# Fitting a minibinder to a bacterial PIN domain

The starting design is an 89-residue minibinder that meets its target with a small sheet, a loop and its second helix. The target is a PIN domain-containing protein from the Terrabacteria group.

Target sequence: MNEMDVRLKEVCVDACLVVKLVINEPDSALADALFAWWQEQGVQLIAPVFCPVEIDSVIRRRTVITTPEERLTPEQAEIAFEAVQAIPLKTISVPGQRRRGWELAKELKLPVVYDSHYLALAELRNCDFWTSDARLYNNVKGRLPYVHLLSEFASELMR

Starting design: MSEEELLERHGENVFVVDEDSKLLVIIRPEEKPPLRGFIIFNPNDDLEIAKQRLSLAKKMRKYFAREGVDVEALEDLIEFIEEVIEEKE

Here is the predicted structure of the unmutated complex.
């Protein structure tokens, strides 16, 4: 496999970005457009092996939030849980990811390692990482150039 | 109903996402918050996955129809999935 064949074809995504495809949030239209763009370009979505559990937790949490118009009923949650499983997401673990995720968490002063495992995976796979978490993005912008915030895609569409 | 017919009738709500896998996605601009009418069906999936997608599409149709949302795209997708399942059986 030569360098050009390896070049592009993966992107790392976090759980909250994936959930925006099945649960309505203010930026779901941006998530739709970005997902469609990736599919049209033949890009494979990747995430750490625990990402499906995080996705399930995000959906589950929406059943107990206090804002009634945003709260999922049991029926809605079941539909979302099933719908998200159809998204072509490849969960993988790569050599060195655990160590690198540990080191990134220390470097970035993260109190838990979930985000840093996403960062480590993207770094080791030499691909971009897209997130809707502005706090994480702001913590790493200027230091980890492969990290992108979903709202940045709106600027690309406006051009 | 074929993929081409779905795209022709429902293009703003249905598209082929991955030509090799022939993924179909229904994204409706007027979904019923907090839920979105997002479903992916790959005609090349094995029979058990296709049956799961059919079950999901039927749940979505029932939910959205009850909420007053236009379900024509879902009804057409259900028909398409049923034809694919019949060919695999």
């Amino acid at each position: 496999m030569n360098e050009m064949d390896v070049r592009l074809k993966e992107v790392c995504v976090d759980a909250c970005l994936v959930v925006k495809l099945v649960i309505n949030e203010p930026d779901s239209a941006l998530a739709d457009a970005l997902f469609a763009w990736w599919q049209e370009q033949g890009v494979q979505l990747i995430a750490p092996v625990f990402c499906p559990v995080e996705i399930d937790s995000v959906i589950r949490r929406r059943t107990v939030i206090t804002t009634p118009e945003e709260r999922l009923t049991p029926e809605q949650a079941e539909i979302a849980f099933e719908a998200v499983q159809a998204i072509p997401l490849k969960t993988i673990s790569v050599p060195g990811q655990r160590r690198r995720g540990w080191e990134l968490a220390k470097e970035l002063k993260l109190p838990v390692v979930y985000d840093s495992h996403y960062l480590a995976l993207a770094e080791l796979r030499n691909c971009d990482f897209w997130t809707s978490d502005a706090r994480l993005y702001n913590n790493v912008k200027g230091r980890l150039p492969y990290v992108h915030l979903l709202s940045e895609f709106a600027s690309e569409l406006m051009r | 109903m074929s993929e081409e017919e779905l795209l022709e009738r429902h293009g703003e709500n249905v598209f082929v996402v991955d030509e090799d896998s022939k993924l179909l996605v229904i994204i409706r601009p007027e979904e019923k918050p907090p839920l979105r009418g997002f479903i992916i069906f790959n005609p090349n999936d094995d029979l058990e996955i296709a049956k799961q997608r059919l079950s999901l599409a039927k749940k979505m149709r029932k939910y959205f129809a009850r909420e007053g949302v236009d379900v024509e795209a879902l009804e057409d997708l259900i028909e398409f999935i049923e034809e694919v399942i019949e060919e695999k059986e």

The binder's loop, from Pro33 to Arg36, runs past target Val22 and Asn24. Next to it, Phe38 and Ile40 on strand 3 lie against target Phe35 and Ile87. The binder's helix 2 follows the target helix bearing Glu75, Ile79 and Glu82.

All structures and binding changes here come from computation, and none has been checked by experiment. Each mutant is built from and compared with the parent sequence, meaning the best design up to that point.

## Helix 2 and the interface loop

What does L56K/K59R/R66Q do to helix 2?

Prediction: The modelled interaction gets much weaker. Leu56 rested against target Glu82 and Ala83, whereas lysine only grazes Glu82. Arg59 keeps the salt bridge to target Glu82, but neutral Gln66 cannot replace the one to target Glu75. The binder also shifts, perhaps because it has lost both packing and a charge pair.

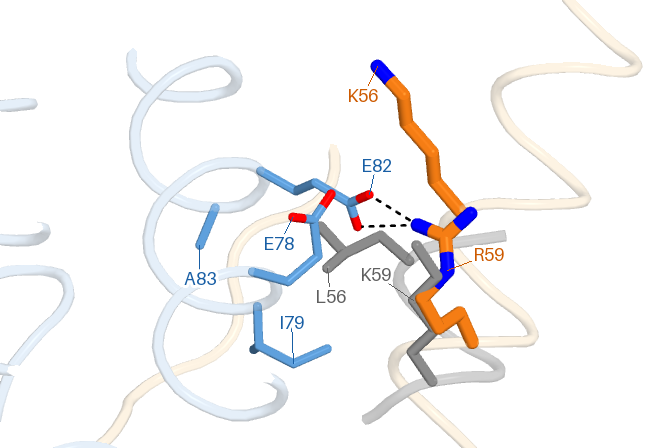
L56K and K59R near target Ile79, Glu82 and Ala83, with old side chains gray, new ones orange and target residues blue. Only one of the repeated predictions is pictured each time, with dashes for its possible hydrogen bonds; the text goes by what most predictions agree on, which may be fewer bonds.

How does V17I/R36P/F38V fare in the sheet and loop?

Prediction: Predicted affinity falls sharply. Arg36 formed a salt bridge with target Asp32 and hydrogen bonds to the backbone of target Lys20, Leu21 and Val22. Proline, with no charge or backbone NH, keeps none of these. Val38 is too short to fill Phe38's hydrophobic site, and a new backbone bond from Ile17 to target Glu40 apparently cannot compensate.

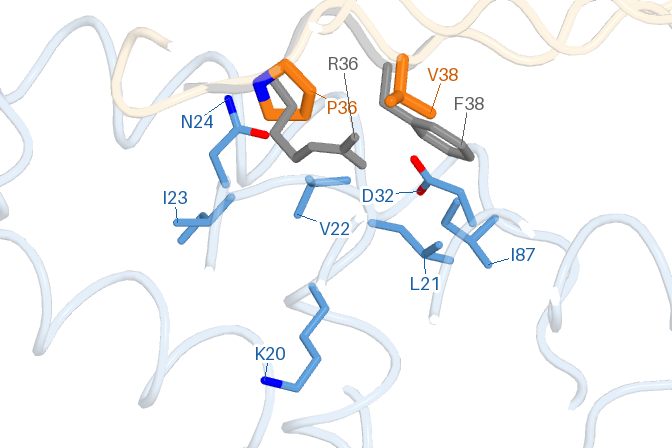
R36P and F38V beside target Leu21, Val22, Asp32 and Ile87.

What about L35Y/R36M/F38L in the loop and strand 3?

Prediction: Predicted binding is far weaker. Tyr35 bonds to target Asn24 through the backbone and leaves Leu35's patch on target Gln76, Ile79 and Ala80. Met36 moves toward that patch, abandoning arginine's polar contacts, while Leu38 retains only target Leu21. The loop seems to have rearranged.

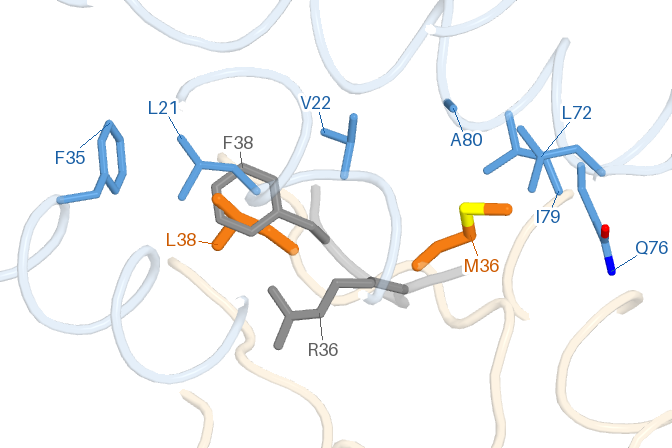
R36M and F38L with target Leu21, Val22, Phe35 and Ile79.

Does I27N/L35Y/K59M change the picture?

Prediction: This mutant is expected to hurt binding badly. No reliable bound arrangement emerges, so its contacts are unknown. In the parent sequence, Ile27 touches target Asp32, Leu35 sits on target Ile79 and Lys59 pairs with target Glu82. Uncharged methionine could not keep that salt bridge.

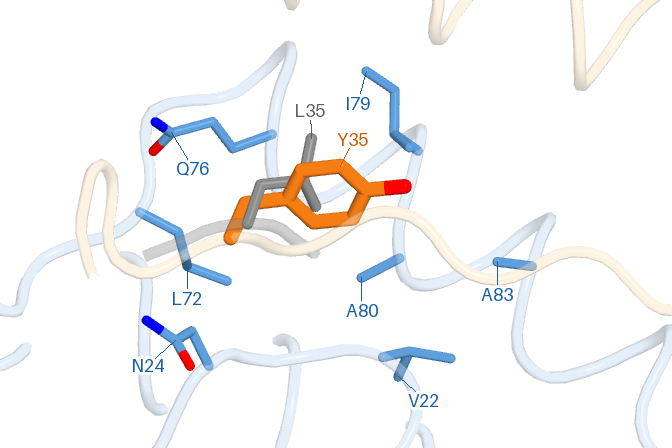
L35Y near target Gln76, Ile79 and Ala80.

What follows from D18S/R36Q/L56G?

Prediction: Predicted affinity drops steeply. Gln36 holds the backbone bond to target Val22 and hydrogen-bonds to target Asp32, but lacks the charge for a salt bridge. Gly56 gives up leucine's packing and may loosen the helix. Ser18 loses only a faint contact with target Gln39.

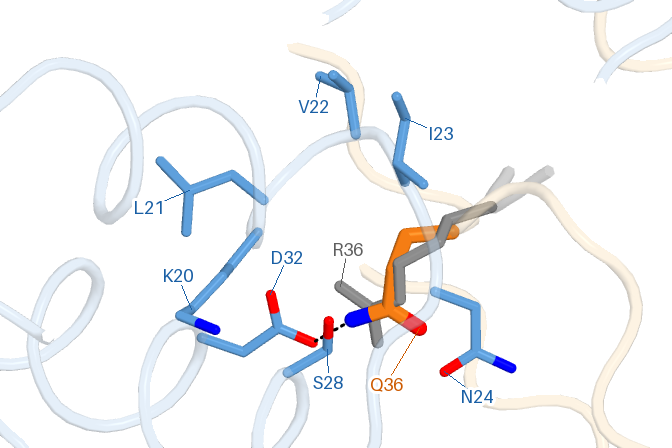
R36Q among target Lys20, Val22, Asn24 and Asp32.

How does D18G/E31K/L35I compare?

Prediction: Predicted binding is about the same, and the parent sequence stays. Ile35 covers target Gln76 and Ile79 as leucine did, trading target Ala80 for Leu72, so a similar aliphatic side chain appears to fit. Gly18 adds a backbone bond to target Gln39. Lys31, like the glutamate before it, just brushes target Asn24.

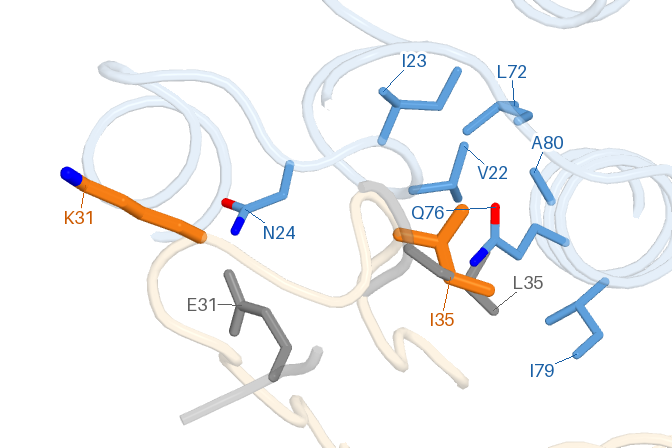
L35I and E31K with target Asn24, Leu72, Gln76 and Ile79.

What is the effect of I27F/R53K/R66E?

Prediction: The mutations are predicted to diminish binding greatly. Glu66 puts a negative charge beside target Glu75, where arginine made a salt bridge, and repulsion is a plausible cause. Lys53 also has less contact with target Ala86 than arginine did. Phe27 takes over isoleucine's contact with target Asp32.

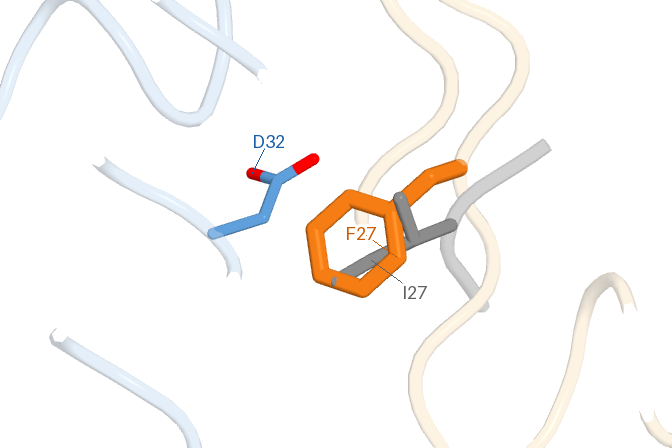
I27F next to target Asp32.

## Along the strands

What happens with F15Q/R28Y/P29L, on strands 1 and 2 and the adjoining loop?

Prediction: Predicted affinity rises, and this mutant becomes the parent sequence. None of the replaced residues had a lasting contact with the target. Now Gln15 rests against target Ala36 and Tyr28 skims target Asp32 and Ala36, while Leu29 stays clear. A slightly broader interface may explain the gain, though no mutation can be credited alone.

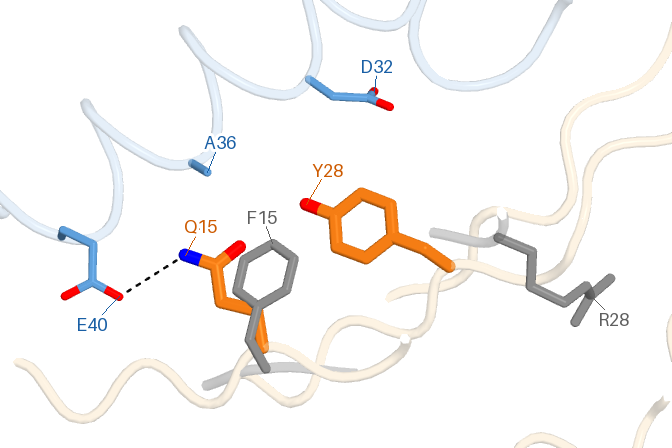
F15Q and R28Y facing target Asp32, Ala36 and Glu40.

How does the new parent sequence respond to K22E/E31K/I40L?

Prediction: The modelled interaction weakens markedly. In this parent, Lys22 hydrogen-bonds to target Gln39 and Glu31 to target Asn24, and both bonds disappear. Leu40 keeps target Phe35 but exchanges target Ala86 and Ile87 for Pro88. E31K appeared in an earlier neutral mutant, which casts some suspicion on the other mutations, although the parent differed then.

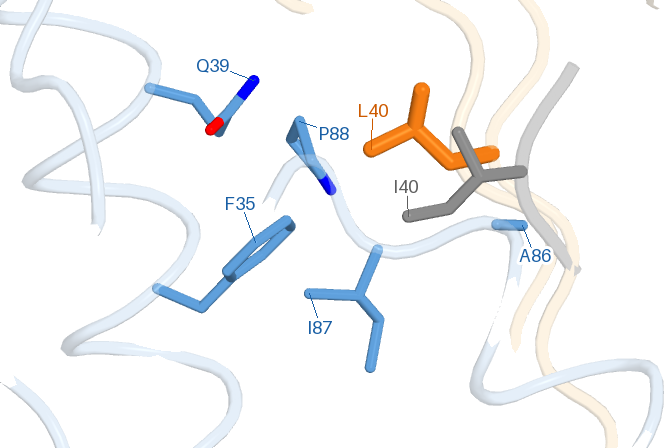
I40L with target Phe35, Ala86, Ile87 and Pro88.

Where does L24W/F38Y/I40V lead?

Prediction: Predicted binding is weaker. Tyr38 stays against target Leu21 and Ile87 but loses target Phe35, perhaps because its hydroxyl suits this greasy site poorly. The smaller Val40 retains only target Ala86, so neither position now covers target Phe35. Trp24 loses leucine's light touch on target Gln39 and Pro88.

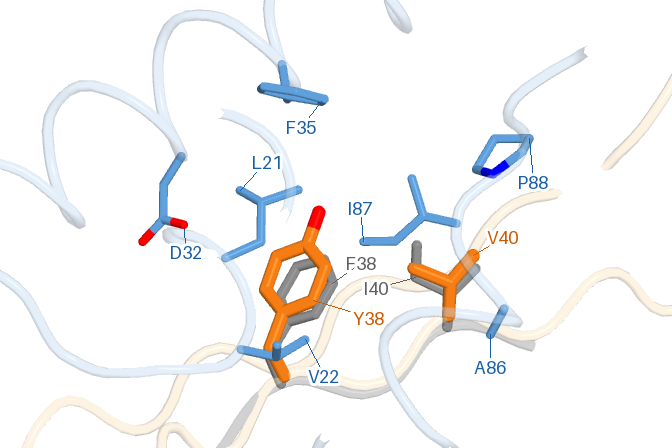
F38Y and I40V near target Leu21, Phe35, Ala86 and Ile87.

## The loop and its surroundings

What comes of E31S/R36E/K59L?

Prediction: Predicted affinity plunges. The model cannot place this mutant with any certainty, so the explanation rests on chemistry. Glu36 would bring a like charge to target Asp32, Leu59 could not pair with target Glu82, and Ser31 might be too short to reach target Asn24.

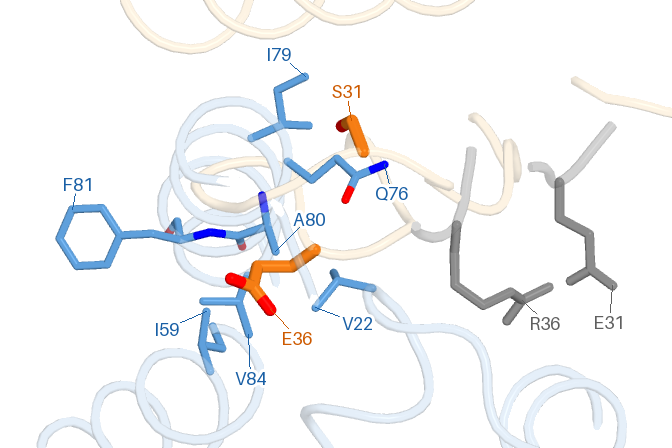
R36E and E31S, laid onto the parent's pose, with target Val22, Gln76, Ile79 and Ala80.

And S21G/E31P/I40V?

Prediction: Predicted affinity is essentially unchanged, so the parent sequence is kept. Position 21 has no regular target contact either way. Pro31 gives up the hydrogen bond to target Asn24, Lys22 loses its bond to target Gln39, and Val40 again touches only target Ala86. These contacts seem dispensable here, and valine alone is unlikely to explain the decline with L24W/F38Y/I40V.

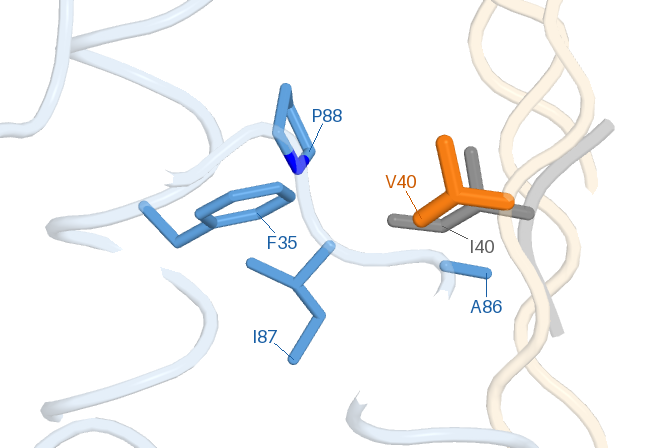
I40V beside target Phe35, Ala86 and Ile87.

What does E19R/E31D/A65S bring?

Prediction: These mutations are predicted to boost binding, and all carry forward into the parent sequence. The contacts offer little explanation. Arg19 lies against target Gly42 as glutamate did, Asp31 preserves the hydrogen bond to target Asn24, and Ser65 remains off the interface. A positive charge at position 19 might suit nearby target Glu40, but no salt bridge appears.

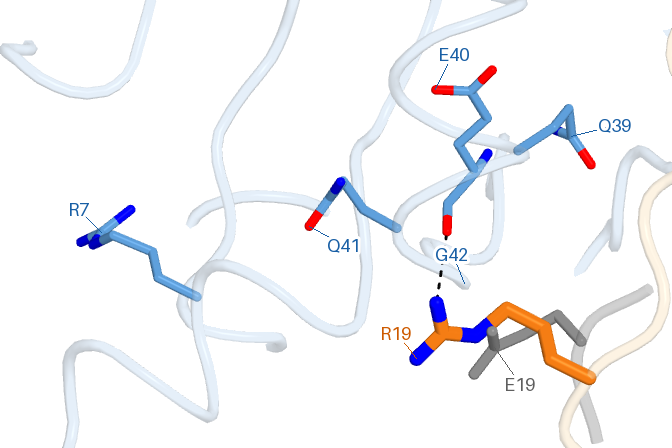
E19R near target Gln39, Glu40 and Gly42.

How does L35F/R36Q/R66P play out?

Prediction: The modelled interaction is far weaker. Phe35 touches target Gln76 and Ile79 as leucine did, and Gln36 reproduces much of arginine's hydrogen bonding. However, the salt bridges to target Asp32 and Glu75 are both gone, suggesting that charge matters beyond hydrogen bonding. Pro66 may also distort helix 2.

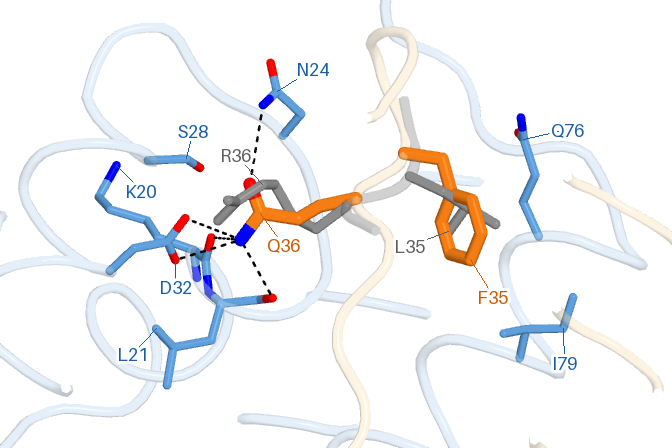
R36Q and L35F with target Asn24, Asp32, Gln76 and Ile79.

## Across the sheet and helix

What is the result of R19G/L35F/R53E?

Prediction: Predicted binding is much weaker. Gly19 loses touch with target Gly42. Glu53 drops arginine's hydrogen bond to the backbone of target Gln85 and hardly reaches target Ala86. Phe35 actually extends leucine's contacts to target Leu72 and Ala80, so more contact at one position does not ensure a better design.

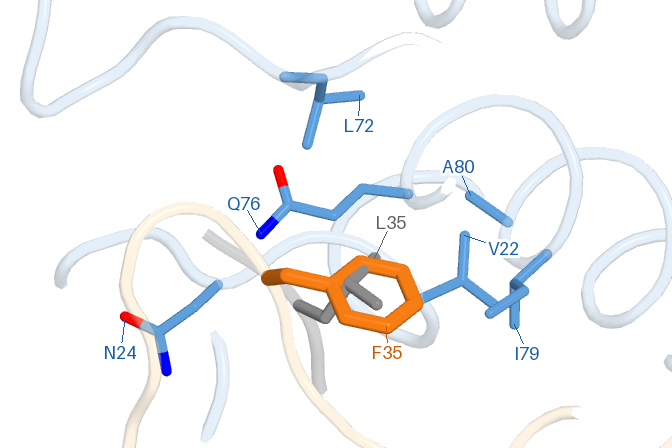
L35F against target Leu72, Gln76, Ile79 and Ala80.

What about P33L/F38L/I40V?

Prediction: Predicted affinity falls. Leu38 keeps target Leu21 but loses target Phe35, while Val40 keeps target Phe35 but loses Ala86 and Ile87. Shrinking both side chains probably leaves the hydrophobic patch underfilled. Leu33 swaps proline's packing against target Asn24 for a backbone hydrogen bond.

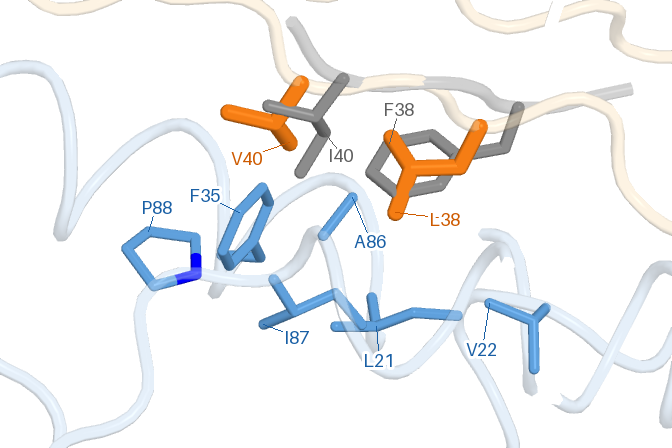
F38L and I40V facing target Leu21, Phe35, Ala86 and Ile87.

How does K22R/I26K/Y63E fare?

Prediction: The mutant is expected to hurt binding. Lys26, replacing an isoleucine that grazed target Phe35, gains a salt bridge to target Asp32. However, Arg22 loses lysine's hydrogen bond to target Gln39, and Gln15 and Arg19 lose their target contacts. Glu63 keeps tyrosine's contacts with target Gln76 and Ile79, though an acid may sit poorly so near target Glu75.

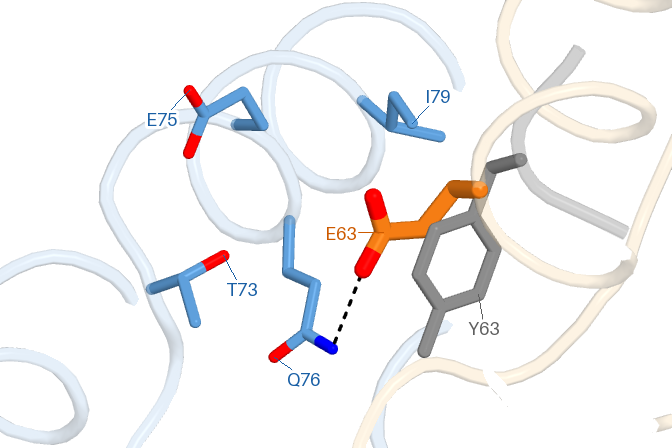
Y63E with target Glu75, Gln76 and Ile79.

## The resulting design

The best design combines F15Q/R28Y/P29L with E19R/E31D/A65S. Its predicted binding is far stronger than that of the starting design, and its interface is modelled with confidence.

Final sequence: MSEEELLERHGENVQVVDRDSKLLVIIYLEDKPPLRGFIIFNPNDDLEIAKQRLSLAKKMRKYFSREGVDVEALEDLIEFIEEVIEEKE

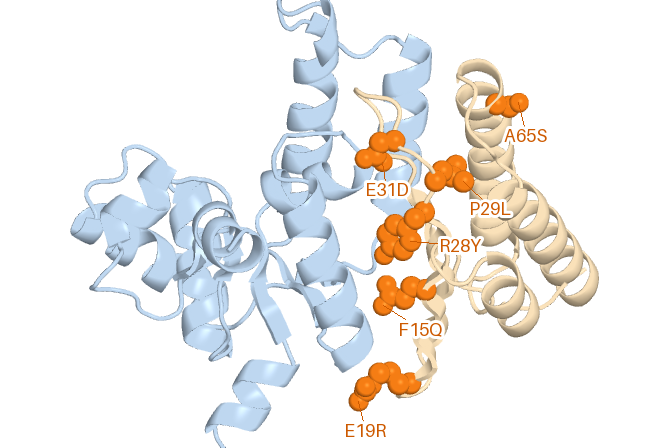
The whole final complex, with the target pale blue, the binder pale orange and side chains that differ from the start shown as orange spheres.

## What this target wants

Mutations always came in groups, so preferences at single positions are inferences. The predictions favor arginine at binder position 36, where it pairs with target Asp32 and hydrogen-bonds to the target backbone. Every mutant that replaced it has much weaker predicted binding, even with glutamine.

They also favor hydrophobic cover for target Leu21, Phe35 and Ile87, supplied by binder Phe38 and Ile40. Position 38 does best as phenylalanine, while position 40 can tolerate valine when Phe38 remains. At position 35, leucine or isoleucine suits target Gln76 and Ile79, and aromatic residues appear only in much poorer mutants.

On helix 2, the predictions favor Lys59 and Arg66 opposite target Glu82 and Glu75, with Arg53 reaching target Gln85 and Ala86. Leu56, Met60 and Tyr63 cover target Ile79 and its neighbors. Avoid removing these positive charges, placing acids near the target's acids, or putting glycine or proline in this helix.

The predicted gains come from mutations at the edges, including Gln15, Arg19 and Tyr28, with the central residues left intact.